Side-chain replacements in a minibinder against a secreted protein

The target is a secreted protein, or possibly one domain of it, with this sequence: MGTGMRWRTATAAVTTTLAGTLGLGLMAPVAHAAGHGPCYDGRCKTTVSRPTSIKVDSHRFGFGKLRITHISSRSVKMSATTTGGARLSGSTSPGGTVRLNNLRIRVQSVSGHKAKLVLAPAS

Its binding site is a set of strands and adjoining loops in the second half of the chain. Our first parent sequence is a 69-residue minibinder: DEKNRRYRLRMTLILKGNRAMVEYGFPSKEALEERRADFLKQVEEFMKQGATVKATIKVGDEEEIESDQ

The two are predicted to dock like this:
Amino acid sequence: MGTGMRWRTATAAVTTTLAGTLGLGLMAPVAHAAGHGPCYDGRCKTTVSRPTSIKVDSHRFGFGKLRITHISSRSVKMSATTTGGARLSGSTSPGGTVRLNNLRIRVQSVSGHKAKLVLAPAS
Amino acid sequence: DEKNRRYRLRMTLILKGNRAMVEYGFPSKEALEERRADFLKQVEEFMKQGATVKATIKVGDEEEIESDQ
């Protein structure tokens, strides 16, 4: 029963503050926020309402962007190009999952063309 | 969720020395069957690119290997 399954909720993911470099011990999170985004470690809950890209850690997952390419009440389509050049793609309905390499994406629900996605690293 | 663990289409592939994997989980056998043909076509496309692909299909407690090259 680990707490390592803690989720980040990312709404529109815009924020992230400025990229200070060092500081007095408080600057490490700022460097992370400047380059990465709330889903980077592959552990987040996010709502998408139009095609978009989600930045993830390419060293862990083998691709740096998860693209959401289509959203409807019947399916959510996604794709990623691995650093080795493979184009992975997948789609699933609400309640289903897609796993691309070490990243698992569950489509929790779709309402009004908004899809709630739950991302988690897969072991 | 738990039903997605029983109905799965999985491929692992090696392309140009790089390993990748795609897996789908479905809430029912019917949902899996609607996707099976597209999945096998995706496997074929990777093999045309020179990938070594292993594909498995899980339906309930049964698991079958559909491609192993």
């Amino acid at each position: 029963m680990g707490t390592g399954m803690r989720w980040r909720t990312a709404t529109a993911a815009v924020t992230t503050t400025l990229a200070g470099t060092l500081g007095l011990g408080l600057m490490a999170p700022v460097a992370h926020a400047a380059g990465h985004g709330p889903c980077y470690d592959g552990r987040c809950k996010t709502t998408v309402s139009r095609p978009t890209s989600i930045k993830v850690d390419s060293h862990r997952f083998g691709f740096g962007k998860l693209r959401i390419t289509h959203i409807s009440s019947r399916s959510v389509k996604m794709s990623a190009t691995t650093t080795g050049g493979a184009r992975l793609s997948g789609s699933t309905s609400p309640g289903g999952t897609v796993r691309l390499n070490n990243l698992r994406i569950r489509v929790q629900s779709v309402s009004g063309h908004k899809a709630k996605l739950v991302l988690a690293p897969a072991s | 969720d738990e039903k997605n663990r029983r109905y799965r289409l999985r491929m692992t592939l090696i392309l140009k020395g790089n390993r990748a994997m795609v897996e789908y989980g479905f809430p029912s056998k019917e949902a899996l069957e609607e996707r099976r043909a597209d999945f096998l076509k995706q496997v074929e496309e990777f093999m045309k690119q020179g990938a070594t692909v292993k594909a498995t299909i899980k339906v309930g407690d049964e698991e079958e290997i559909e491609s192993d090259q």

Every structure here is computed, and every effect on binding is estimated from those models rather than measured.

1. With R19M, is predicted binding tightened or loosened? Prediction: greatly loosened, by the look of it. Arg19, on the binder's second strand, only grazes target Asn101, yet with methionine the binder cannot be placed reliably. So faint a contact does not explain the loss.

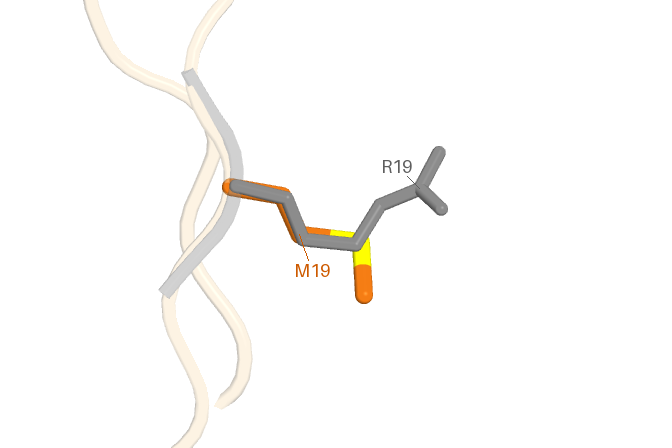
R19M laid onto the parent's pose, with the old side chain gray and the new one orange; target residues, blue in close-ups, are too distant to appear. In every panel, a dashed line is a polar contact in that particular model; some don't hold up in repeat predictions, and the text doesn't count them.

2. Does V22M make the modelled binder stickier? Prediction: no, far less sticky. Val22, on the second strand, rests against target Leu88 and Leu100, whereas methionine meets Gly90 in a different pose. A compact, branched side chain probably fits those leucines better than a long, flexible one.

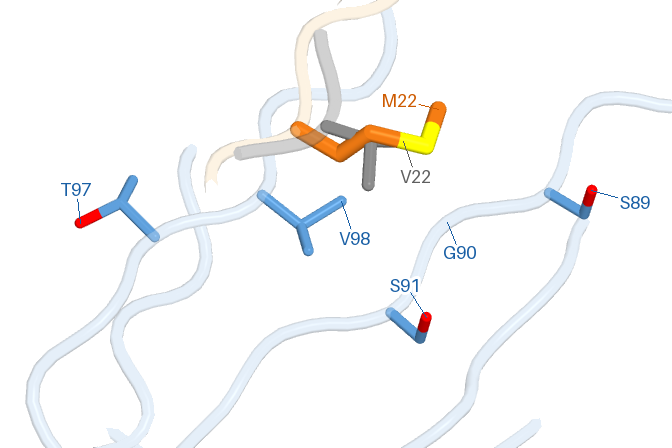
V22M near target Ser89, Gly90, Ser91, Thr97 and Val98, with the parent laid onto the variant's pose.

3. Assume E66I is introduced. Is binding predicted to drop? Prediction: no, it rises sharply. Neither glutamate nor isoleucine at this fourth-strand position keeps contact with the target, although binder Arg35 gains a hydrogen bond to the backbone of target Arg74. Isoleucine suits strands, so it may help indirectly by steadying the fold. E66I joins the parent sequence.

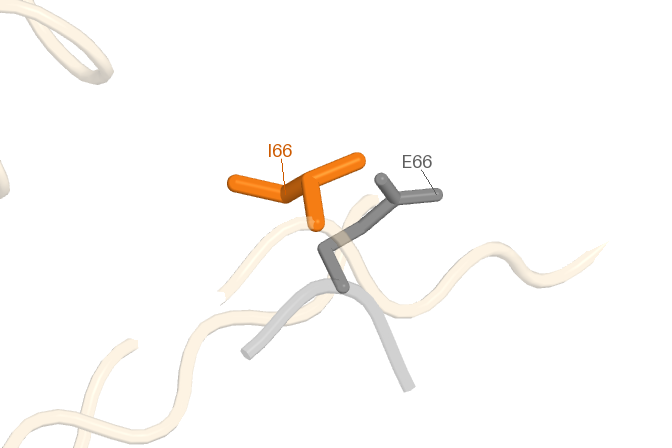
E66I, with no target residue close enough to show.

4. Would the L13G variant be expected to outcompete the parent sequence? Prediction: no, plausibly it would lose heavily. Leu13, on the first strand, brushes target Ala86 and Leu88. Glycine gives up that touch, the pose shifts, and binder Ala20 leaves target Leu88. Removing the side chain may slacken the sheet that supports the interface.

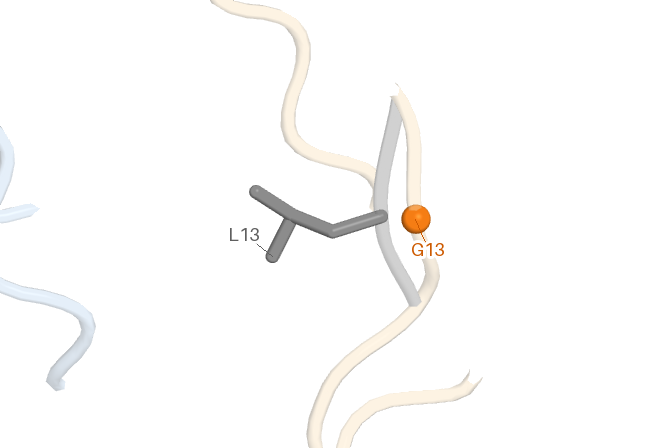
L13G, with the parent laid onto the variant's pose and no target residue in range.

5. Does E23D tighten or loosen computed binding? Prediction: it loosens it greatly. Glu23, on the second strand, shares a backbone-to-backbone hydrogen bond with target Arg99, and with aspartate no dependable complex emerges. The charge is unchanged, so aspartate's shorter reach or poorer fit to strands may be responsible.

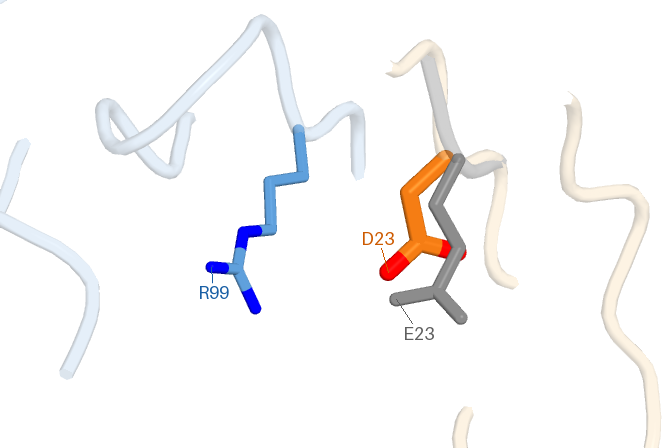
E23D laid onto the parent's pose, beside target Arg99.

6. Is the binder predicted to be stickier with Y24H? Prediction: no, much less sticky. Tyr24, on the second strand, lies against target Gly90 and Val98 and hydrogen-bonds to the backbone of Ser89. Histidine instead meets target Thr92 in another pose. Its smaller, more polar ring may cover the original patch poorly.

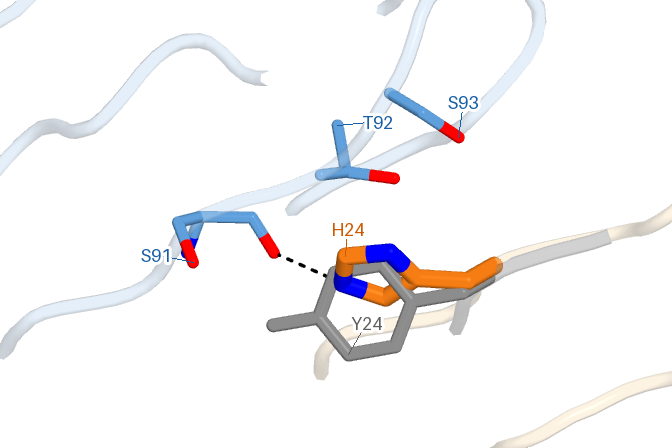
Y24H near target Ser91, Thr92 and Ser93, with the parent laid onto the variant's pose.

7. Suppose we introduce F46D. Does predicted binding fall? Prediction: yes, steeply. Phe46, on the second helix, lightly touches target Ala86, Arg87 and Leu88, while aspartate leaves the binder's placement uncertain. A charge in place of a large nonpolar ring could disturb both this contact and the binder's own packing.

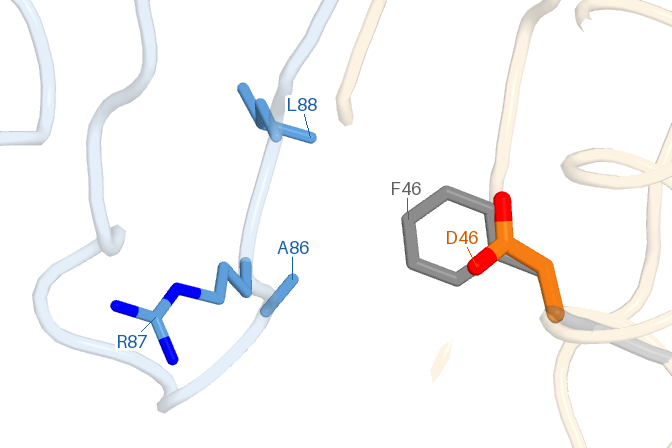
F46D laid onto the parent's pose, beside target Ala86, Arg87 and Leu88.

8. Would the D68N variant beat the parent sequence in a modelled contest for the target? Prediction: yes, plausibly it would. This loop position has no lasting target contact before or after. Binder Asn4 gains a hydrogen bond to target Thr97, but how removing the charge would bring that about is unclear. D68N is carried forward alongside E66I.

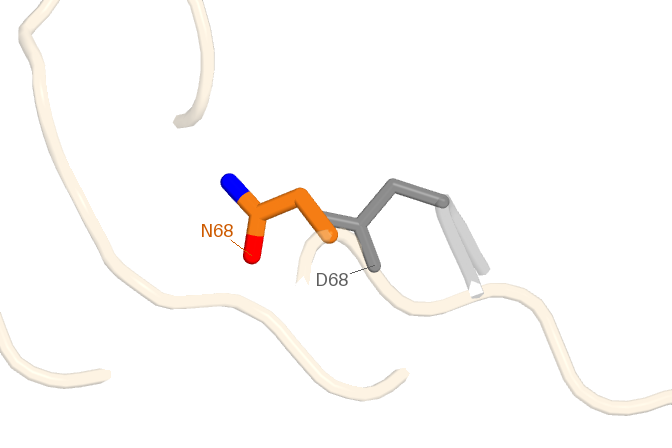
D68N, with no target residue near enough to draw.

9. With V59A, is modelled binding tighter or looser? Prediction: looser, it appears. Neither residue at this third-strand position steadily touches the target, so the contacts offer no explanation. Alanine may simply support the binder's sheet less well.

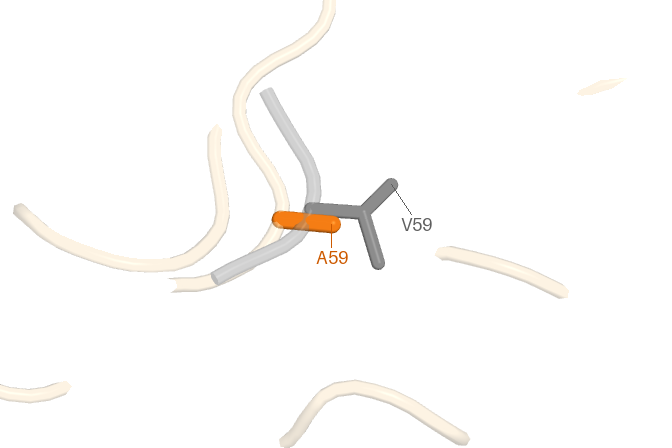
V59A, with no target residue in range.

10. Does Y24M make the computed binder stickier? Prediction: yes, stickier. In the current parent, Tyr24 hydrogen-bonds to the backbone of target Ser89 and Gly90 and rests on Gly90 and Val98. Methionine forgoes those bonds and lies along Gly90 and Ser91. Binder Met21 gains packing with target Asn101, and binder Val22 with target Leu88, while binder Arg35 loses a hydrogen bond to target Ser91 and nears the similarly charged Lys77. A flexible nonpolar chain may let the strand settle well enough to outweigh those costs. Y24M enters the parent sequence.

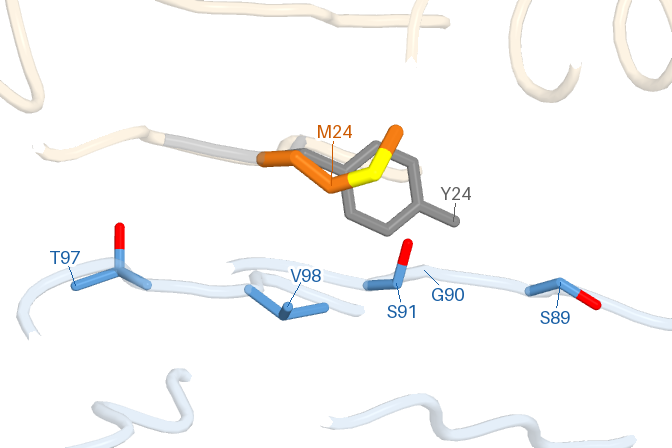
Y24M among target Ser89, Gly90, Ser91, Thr97 and Val98.

11. Assume F46D is made in this updated parent. Is binding predicted to drop? Prediction: yes, by a large margin. Phe46 now sits against target Ala86 and Leu88, and aspartate holds neither. As the pose shifts, binder Leu15, Val22 and Gln42 lose their respective contacts with target Ala86, Leu88 and the Ser89 backbone. The ring seems to anchor a wider nonpolar cluster.

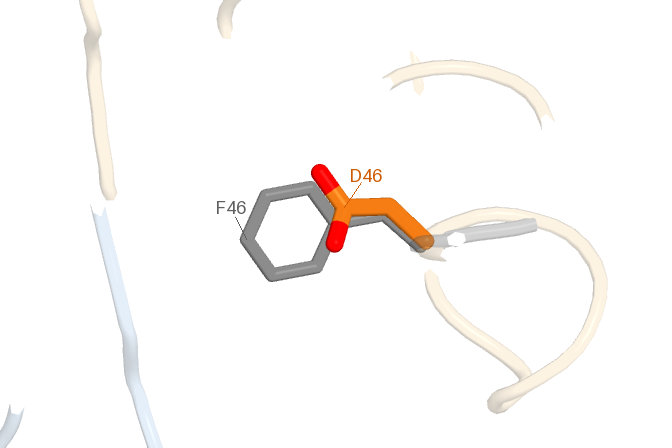
F46D, with the parent laid onto the variant's pose and no target residue close enough to show.

12. Would the M21S variant be expected to outcompete its parent? Prediction: no, it would probably fall far behind. Met21, on the second strand, leans on target Arg99 and Asn101 and pairs its backbone with Asn101. Serine pairs with the Arg99 backbone in a different pose. Methionine's long side chain may help hold the strands in register.

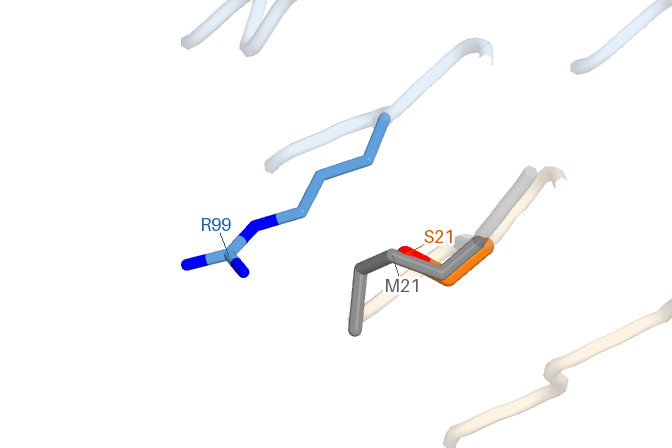
M21S beside target Arg99, with the parent laid onto the variant's pose.

13. With P27H, is predicted binding tightened or loosened? Prediction: seemingly neither. Pro27, in the loop after the second strand, rests against target Ser93, whereas histidine just skims Pro94. This contact appears to matter little, and the parent sequence keeps proline.

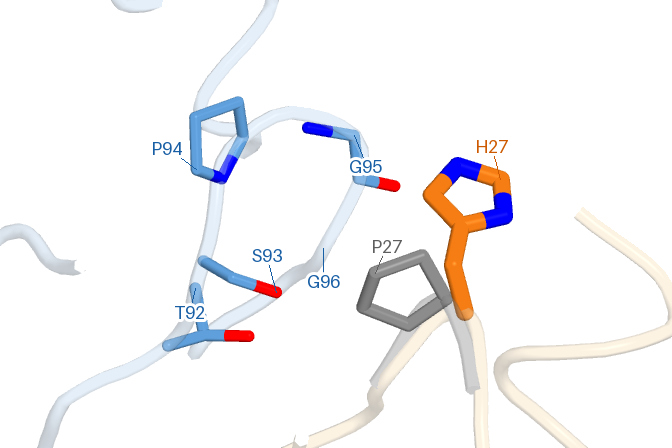
P27H near target Thr92, Ser93, Pro94, Gly95 and Gly96.

14. Does M24H make the modelled binder stickier? Prediction: no, far less sticky. Methionine's contacts with target Gly90 and Ser91 give way to another pose, where histidine touches Ser93 and Gly96 and hydrogen-bonds to Ser93 and the Pro94 backbone. As with Y24H, the polar ring seems ill suited to the original patch, and the new bonds apparently do not compensate.

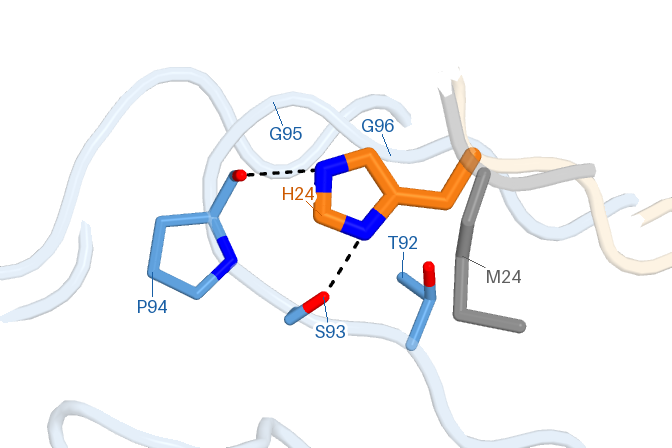
M24H near target Thr92 through Gly96, with the parent laid onto the variant's pose.

15. Suppose N4W is introduced. Is binding expected to drop? Prediction: no, it stays about level. Asn4, on the first helix, touches target Gly96 and hydrogen-bonds to the Gly95 and Thr97 backbones and the Thr97 side chain. Tryptophan simply lies against Thr97. Either those bonds contribute little or the ring's packing makes up for them. Asn4 stays.

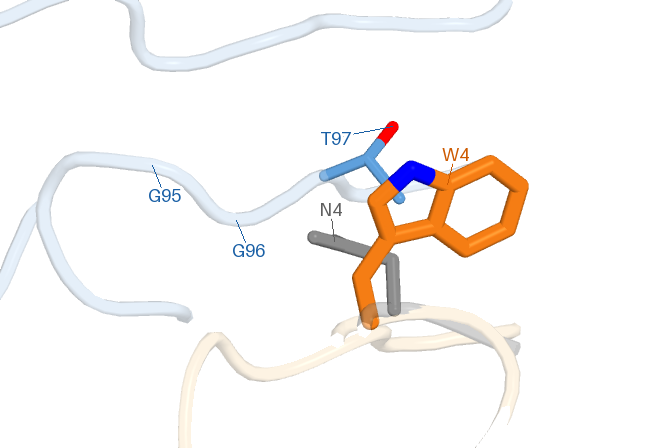
N4W beside target Gly95, Gly96 and Thr97.

16. Would the M24L variant be predicted to outcompete the parent sequence? Prediction: plausibly not; they look evenly matched. Leucine keeps the contact with target Gly90 and trades Ser91 for Val98. Binder Pro27 gains contact with target Gly95, binder Arg35 leaves target Lys77 and meets Ser91, and binder Gln42 loses its packing against target Ser89. Either aliphatic side chain seems to serve, and Met24 is retained.

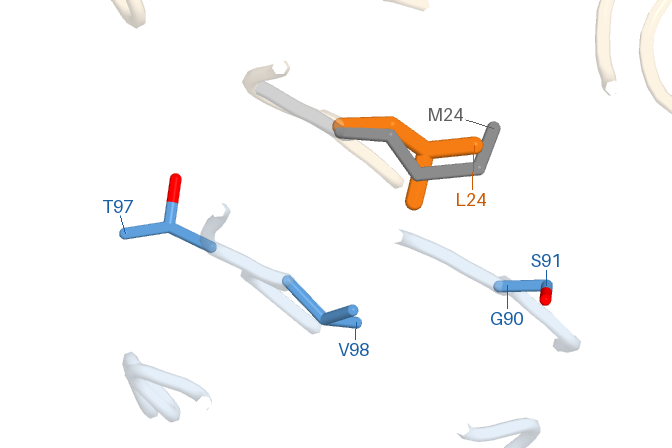
M24L among target Gly90, Ser91, Thr97 and Val98.

The best design of the series carries Y24M, E66I and D68N, has a confidently modelled interface, and is predicted to bind far better than the start. Its sequence is: DEKNRRYRLRMTLILKGNRAMVEMGFPSKEALEERRADFLKQVEEFMKQGATVKATIKVGDEEEIISNQ

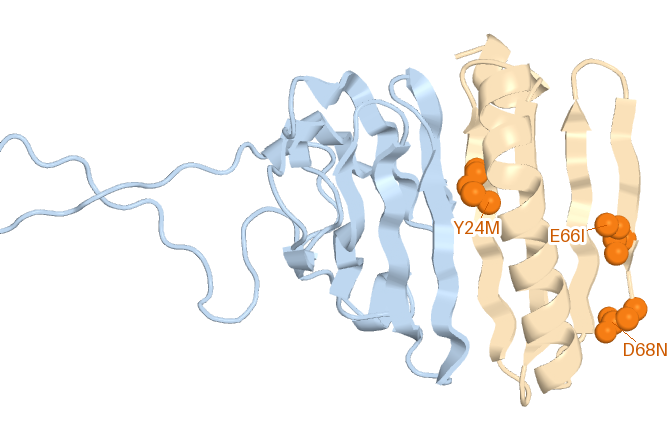
The whole final complex, with the target pale blue, the binder pale orange and the side chains that differ from the start as orange spheres.

So what does this target want from a binder? The predictions favor a strand whose backbone, at binder Met21, Glu23 and Gly25, pairs with target Asn101, Arg99 and Thr97. Along that strand they prefer a long side chain such as methionine at 21, compact valine at 22, glutamate over aspartate at 23, and nonpolar methionine or leucine at 24, over target Gly90. They also favor nonpolar cover for target Ala86, Leu88 and Leu100, supplied by binder Leu15, Ala20, Val22 and the large ring of Phe46.

Binder positions 4 and 27 each tolerate the one replacement tried. Where direct contact is faint or absent, the models still prefer binder Leu13, Arg19, Val59, Ile66 and Asn68, perhaps through effects on the fold. They argue against histidine at 24, aspartate at 23 or 46, methionine at 19 or 22, and cutting back the side chains at 13, 21 or 59.